Mutating a nanobody against PqqD

The target is bacterial coenzyme PQQ synthesis protein D (PqqD): MPTSNQEVLSIVFRILEGLEYEVSPEGIVTILEKQEHKVQKFFRRLRFNIPKYKRISLDEYGSYIFLQIDGMKTVKDIGEKLEAKYGDKAQPLYERLLLFLNHIEVNCHYIEKINF

The starting nanobody, numbered sequentially along its chain, is: DVQLVESGGGLVQPGGSLRLSCAASGRTSSIYIMGWFRQAPGKEREFVVAINDDGRTRDAVSLEGRFTISRDNAKNTVYLQINSLRPEDTAVYYCASQPRRRIRNPESPNGYDYWGQGTLVTVSS

Folding the sequences together gives this model.
């Protein structure tokens, strides 16, 4: 874990290898979580209509942030993009951004830190 | 879609320098990341360096900073400057791109949708 706000702003994230997602024409990200459990595959073979993927859509704010995560931009870089796009509507800028990034890293396992 | 054409390869002496170019055409506004990879004989394709839309770069640590990418947005062209050339840098060098709507790990070849045909760099031993 980073030890200061300055260290946190320098963190770079990448999207986890193997994570599948789609982007709508409007820029909304939908995460495709595979449903590959043994039970799900069994029922699919018996012709139950069990989808291969669970679809989880991010809101506009989350989608924009997700699409900035490229393995090169720092948290500070992403914050600057947010401020340019949303202005005052992004406030409180880094508190809100870091809560989202922590959620999709720690709780969802969509992203990971690169050089912390 | 996007077409990428590399140029600038050739035969060079050890210790020399070379600049490769990659010209993009087609739907160039969709390009988000441009990267350079290389493939030496008998080896797997290897990440060299990448640049994103903000000009942030990331290079392979193993190449010790000898490889620098730059971008000329007006020309839709990226360059690879290779310094202090060594015989082990002999490889086919490929330009590749990731679109804005499908961003992946810049170091993974599997993240790049569009590839050039490559340009050969030979460093005499």
């Amino acid at each position: 874990m980073p030890t200061s706000n300055q260290e946190v702003l320098s963190i770079v994230f990448r999207i986890l290898e193997g994570l599948e997602y789609e982007v709508s024409p409007e820029g909304i990200v939908t995460i495709l979580e595979k449903q590959e459990h043994k039970v799900q595959k069994f029922f699919r073979r018996l012709r139950f209509n069990i989808p291969k993927y669970k679809r989880i859509s991010l809101d506009e704010y989350g989608s924009y942030i997700f699409l900035q995560i490229d393995g090169m931009k720092t948290v500070k870089d992403i914050g600057e993009k947010l401020e340019a796009k949303y202005g005052d509507k992004a406030q409180p800028l880094y508190e809100r951004l870091l809560l989202f990034l922590n959620h999709i890293e720690v709780n969802c396992h969509y992203i990971e830190k690169i050089n912390f | 879609d996007v077409q990428l054409v590399e140029s600038g390869g050739g035969l060079v002496q050890p210790g020399g320098s070379l600049r490769l170019s990659c010209a993009a055409s087609g739907r160039t506004s969709s390009i988000y990341i441009m990267g350079w990879f290389r493939q030496a004989p008998g080896k797997e394709r290897e990440f060299v360096v990448a640049i994103n839309d903000d000009g942030r770069t990331r290079d392979a640590v193993s190449l010790e900073g000898r490889f620098t990418i730059s971008r000329d947005n007006a020309k839709n062209t990226v360059y690879l400057q290779i310094n202090s050339l060594r015989p082990e840098d002999t490889a086919v060098y490929y330009c590749a791109s990731q679109p804005r709507r499908r961003i992946r790990n810049p170091e993974s070849p599997n993240g790049y949708d569009y590839w050039g045909q490559g340009t050969l760099v030979t460093v005499s031993s």

The site centres on a target loop where hydrophobic M72 lies between charged D70 and K73. Nearby, the target presents L67, D77 and K81 on helices, and Y21 and V23 on a strand. All structures and binding outcomes here come from computation, not from experiments.

Round 1. Q: With the starting nanobody as our working design, what does N105P/S108T do in CDR3? A: It is predicted to be neutral and is not kept. Proline lies against target R14, as asparagine did, and threonine makes fuller contact with target E17. Binder E107 gains a salt bridge to target R14, perhaps offset by lost contacts with target G71.

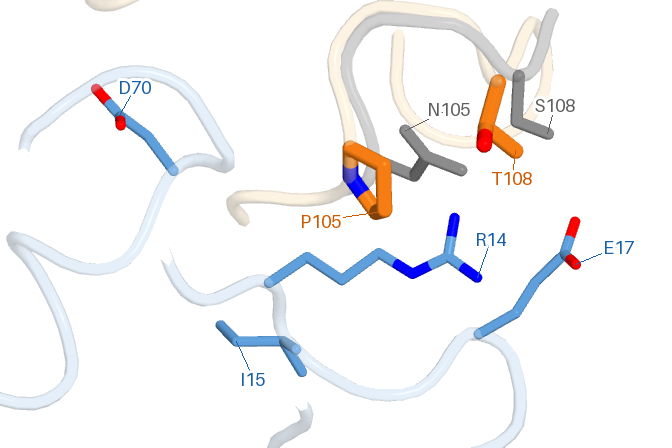
N105P/S108T near target R14 and E17, with old side chains gray, new ones orange and target residues blue. Here and below, any dashes link polar atoms that lie close in one sampled model; some don't hold up in repeat predictions, and the text doesn't count them.

Round 2. Q: How does D54R/R56Y/R58M fare in CDR2? A: It ranks far worse, with no reliable binding pose. Binder D54 formed salt bridges with target K73 and K81, and binder R56 with target D77. Reversing one charge and removing the other plausibly spoils this pairing, though the three mutations cannot be judged separately.

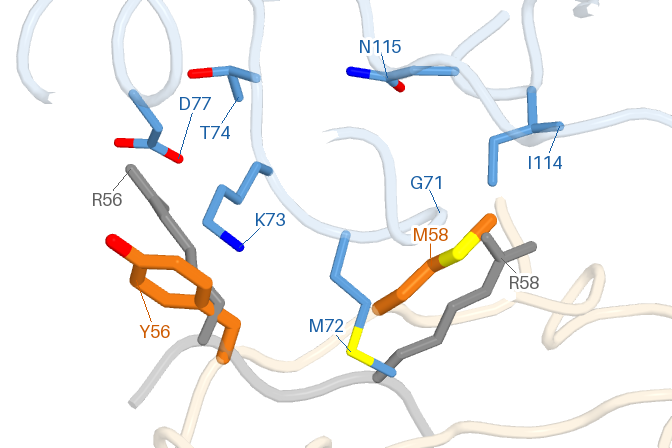
R58M and R56Y with target G71, M72, D77 and I114.

Round 3. Q: What about N52V/D53G/R56E, also in CDR2? A: Predicted affinity decreases sharply, and the new contacts are uncertain. Valine cannot reproduce asparagine's hydrogen bond to target D70, glycine cannot keep the salt bridge to target K73, and glutamate may repel target D77.

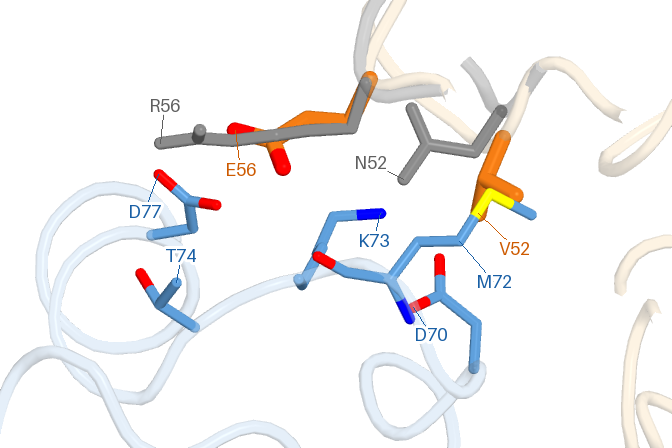
R56E and N52V, overlaid on the earlier pose, near target D70, M72 and D77.

Round 4. Q: What follows from Y32D/E107V/Y112W, spanning CDR1 and CDR3? A: The variant is predicted to bind far worse and cannot be placed confidently. Of the three original residues, only Y32 had steady contacts, hydrogen bonding to target D70 and K73. An acid beside D70 may be unfavorable, but the CDR3 mutations could also disturb the binder's own loop.

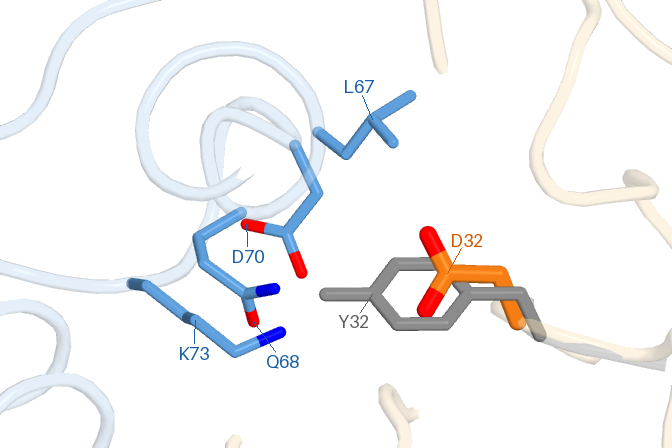
Y32D beside target D70 and K73.

Round 5. Q: Where does N52R/Y112W rank? A: Far worse, without a dependable pose. In CDR2, N52 hydrogen bonded to target D70 while resting on target M72, a spot that may not accommodate a long arginine. The CDR3 tryptophan could also contribute.

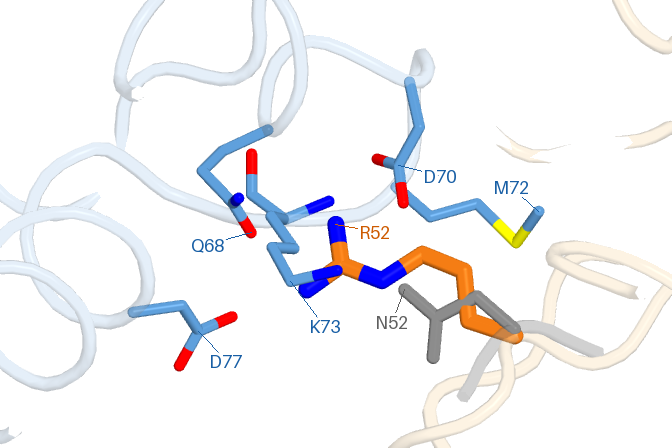
N52R, overlaid on the earlier pose, near target D70, M72 and K73.

Round 6. Q: What is the effect of T57L/S108N? A: Predicted affinity hardly moves, so the working design stays. In CDR3, asparagine gains a hydrogen bond to target E17. In CDR2, leucine makes no steady contact and D53 loses its salt bridge to target K73, so gains and losses may cancel.

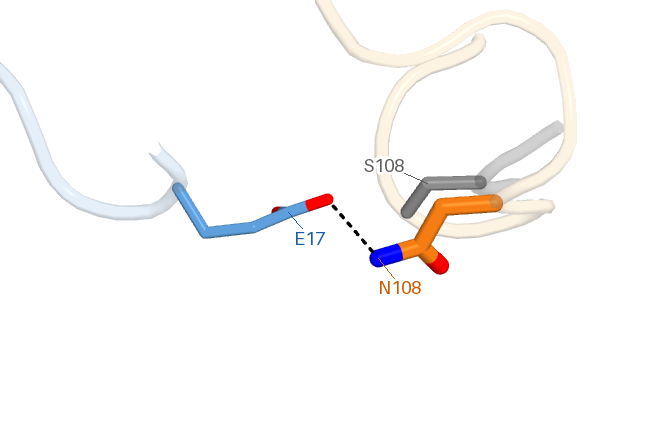
S108N beside target E17.

Round 7. Q: How does CDR3 respond to R102T/I103S/N105V? A: The set is predicted to be strongly deleterious, leaving the pose unresolved. Binder I103 lay against target L67 and D70, with a backbone hydrogen bond to target Y21. Serine may be too small for that space, although two neighbors change with it.

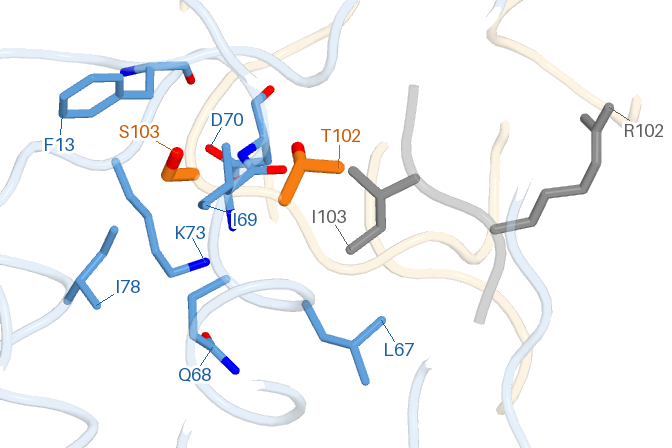
I103S and R102T, overlaid on the earlier pose, near target L67 and D70.

Round 8. Q: What happens with Y32D/I33V/T57K in CDR1 and CDR2? A: It ranks worse. Aspartate forms a salt bridge with target K73, but puts a like charge beside target D70, where the ring used to rest. Valine still contacts target M72, which lysine only grazes. Binder R58 also loses contact with target M72 and I114, so both repulsion and poorer packing may matter.

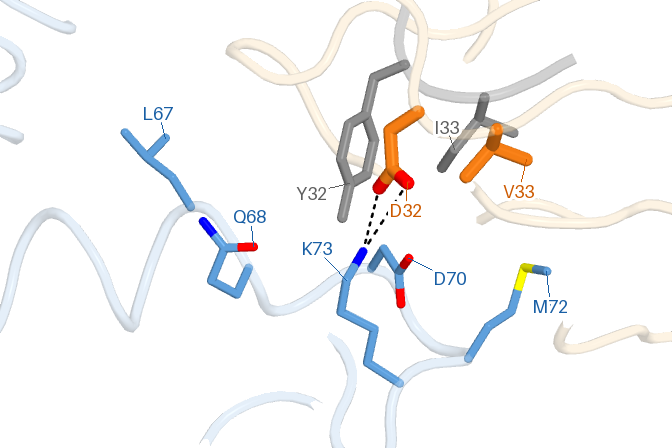
Y32D and I33V with target D70, M72 and K73.

Round 9. Q: What do the charges of N52D/P106R/S108E bring to CDR2 and CDR3? A: A large decrease in predicted affinity, with no trustworthy pose. The new acids would lie near target D70 and E17, inviting repulsion. Arginine also replaces a compact proline that sat against target G71 and M72.

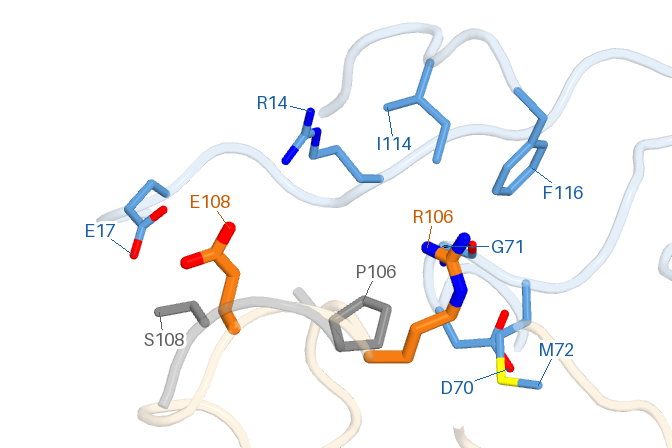
P106R and S108E with target E17, G71 and M72.

Round 10. Q: How does Y32F/R58D compare, in CDR1 and CDR2? A: It ranks better and becomes the working design. Phenylalanine gives up tyrosine's hydrogen bonds but stays against target D70, suggesting that the ring matters more than the hydroxyl. Aspartate retains contact with target M72, though not with G71 or I114. Binder R101 gains hydrogen bonds to the backbone of target S24 and P25. Neither mutation can take the credit alone.

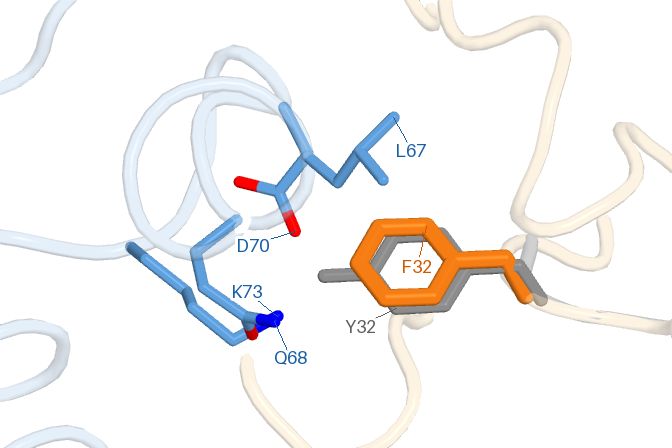
Y32F beside target Q68, D70 and K73.

Round 11. Q: What does I51L/R101K/P106S do on this background? A: It is predicted to bind far worse, and its placement is uncertain. In CDR3, lysine may not reproduce arginine's contacts with target V23, S24 and P25, while serine offers target M72 less nonpolar surface than proline. I51, in CDR2, only brushed that methionine.

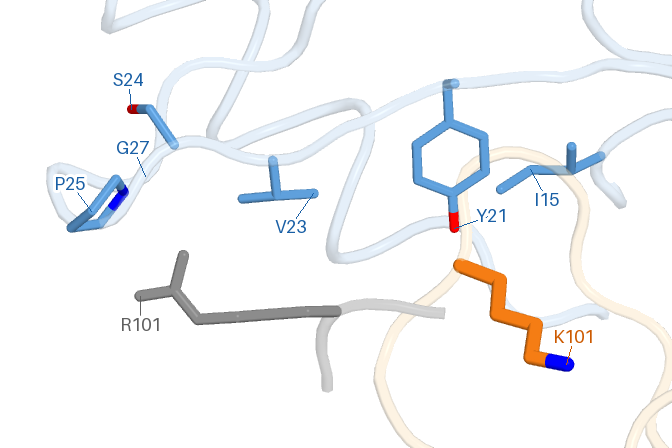
R101K, overlaid on the earlier pose, near target V23, S24 and P25.

Round 12. Q: And R100W/R104I/N105G, all in CDR3? A: This ranks far worse, with no settled pose. Binder R104 hydrogen bonded to the backbone of target L19 and leaned on target Y21, while the other two made only glancing contacts. Isoleucine's side chain cannot donate that bond, and glycine may loosen the loop.

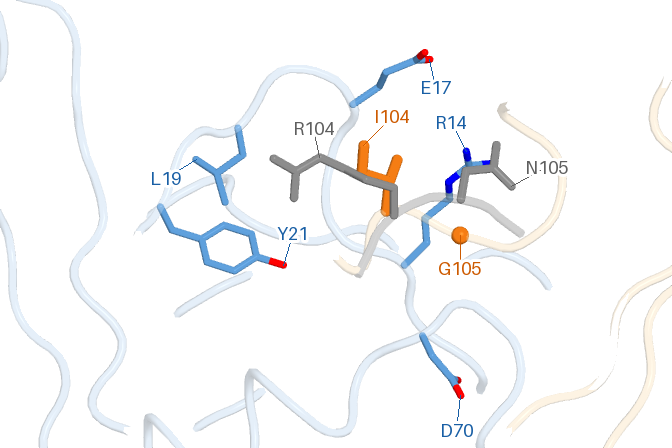
R104I and N105G with target R14, E17, L19 and Y21.

Round 13. Q: What comes of I33M/A50Y in CDR1 and CDR2? A: Predicted affinity decreases greatly. Binder I33 rested on target M72, with A50 just within reach. Longer or bulkier side chains may crowd the methionine, but no reliable pose is available to confirm this.

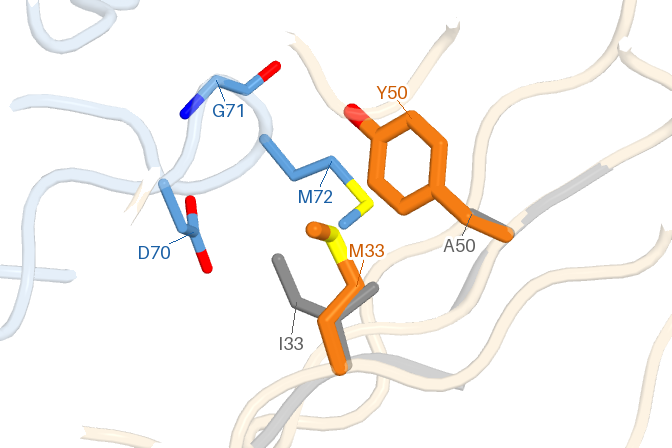
I33M/A50Y, overlaid on the earlier pose, near target D70, G71 and M72.

Round 14. Q: How does R101G/I103N/P106F fare in CDR3? A: It is predicted to bind far better and becomes the working design. Asparagine contacts target I15 and L67, and hydrogen bonds to the backbone of target L67 and I69. Phenylalanine covers target G71 as well as M72. Glycine gives up arginine's hydrogen bonds, and the backbone bond to target Y21 passes from binder position 103 to R102. Added flexibility may let the amide and the ring settle into place, but the gain belongs to all three together.

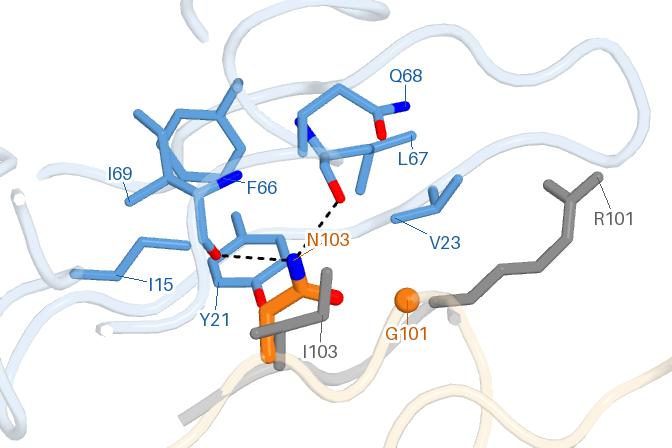
I103N and R101G with target I15, Y21, V23, L67 and I69.

Round 15. Q: What if two arginines change, in R56F/R104D? A: The pair is predicted to be highly deleterious, and no clear pose emerges. In CDR2, phenylalanine cannot keep the salt bridge to target D77. In CDR3, aspartate cannot replace arginine as a donor to the backbone of target L19. Either loss could be responsible.

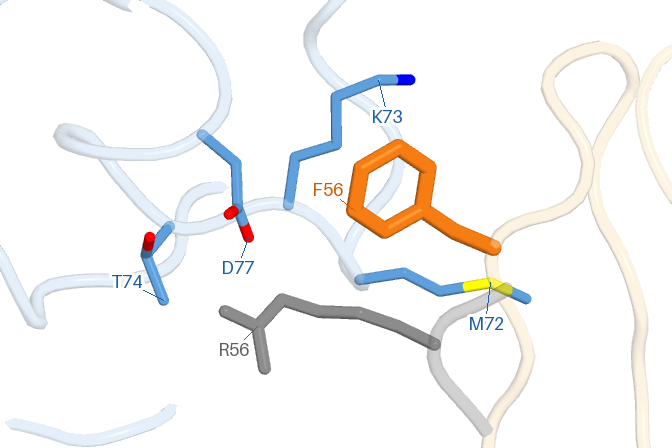
R56F near target M72 and D77.

Round 16. Q: Where does F32L/I33V/G101L land, across CDR1 and CDR3? A: It ranks far worse. Binder L32 and V33 still touch target D70 and M72, respectively, and position 101 remains marginal. Binder R102 loses its bond to target Y21, while binder N103 trades its bond to target L67 for bonds to Y21. These shifts do not readily explain so large a drop.

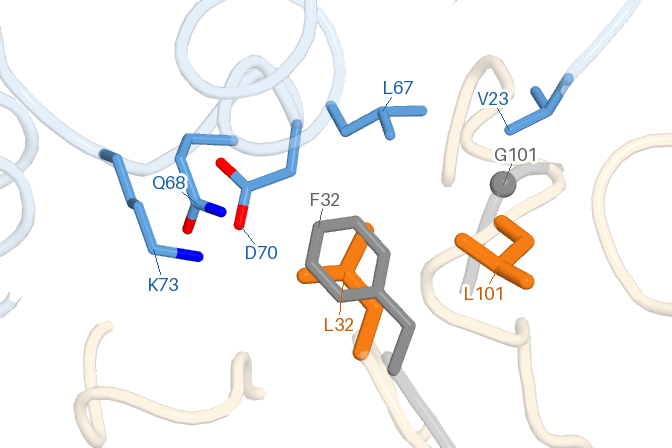
F32L and G101L with target V23, L67 and D70.

Round 17. Q: What does D54Y/T57S/D58R do in CDR2? A: Predicted affinity increases, making this the working design. Binder D54 paired with target K81 but sat near the like charge of target D77. Tyrosine instead lies along target K73, D77 and K81 and hydrogen bonds to target E80, while binder D53 picks up the K81 salt bridge. The restored arginine contacts target M72 and F116, and serine remains peripheral. Broader packing and less repulsion plausibly explain the joint gain.

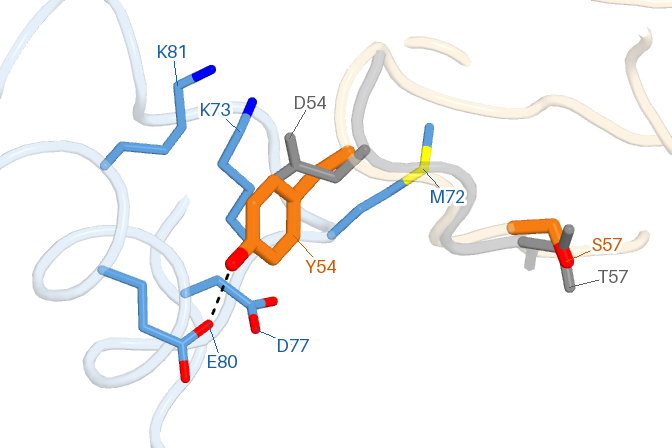
D54Y and T57S with target M72, K73, D77, E80 and K81.

Round 18. Q: What is the result of Y54K/R58T/N105H? A: It ranks far worse, lacks a convincing pose and is not kept. In CDR2, lysine would put a positive charge near target K73 and K81, and threonine may not reach target F116. N105, in CDR3, only skimmed target E17.

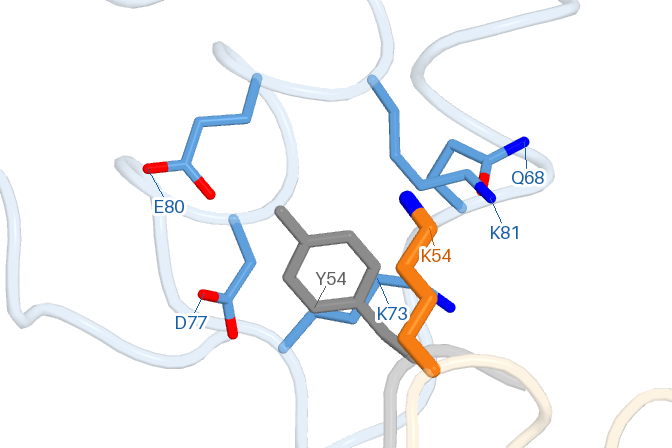
Y54K, overlaid on the earlier pose, near target K73, D77, E80 and K81.

The best design comes from round 17. It carries Y32F/D54Y/T57S/R101G/I103N/P106F, has a confidently modelled interface and is predicted to bind far better than the start: DVQLVESGGGLVQPGGSLRLSCAASGRTSSIFIMGWFRQAPGKEREFVVAINDYGRSRDAVSLEGRFTISRDNAKNTVYLQINSLRPEDTAVYYCASQPRGRNRNFESPNGYDYWGQGTLVTVSS

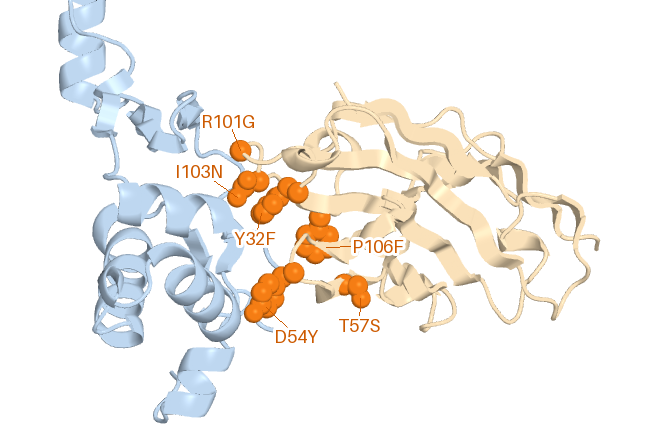
The final complex, with the target pale blue, the binder pale orange and side chains that differ from the start as orange spheres.

What, then, does PqqD want from a binder? Since mutations came in groups, the preferences at each position are inferences. Around the target's D70 to K73 loop, the predictions favor aromatic rings at binder positions 32 and 106, isoleucine at 33 and a small hydrogen-bonding amide at 52. Toward target D77, E80 and K81, they favor binder Y54 flanked by complementary charges, D53 and R56. In CDR3, they favor glycine at 101, a backbone bond to target Y21, and N103 and R104 as partners for the target's backbone. Binder position 58 accepts either aspartate or arginine.

The predictions disfavor combinations that place acids at binder positions 32 or 52, put a positive charge at 54, remove arginine from 56 or 104, or crowd target M72 from binder positions 33 and 50.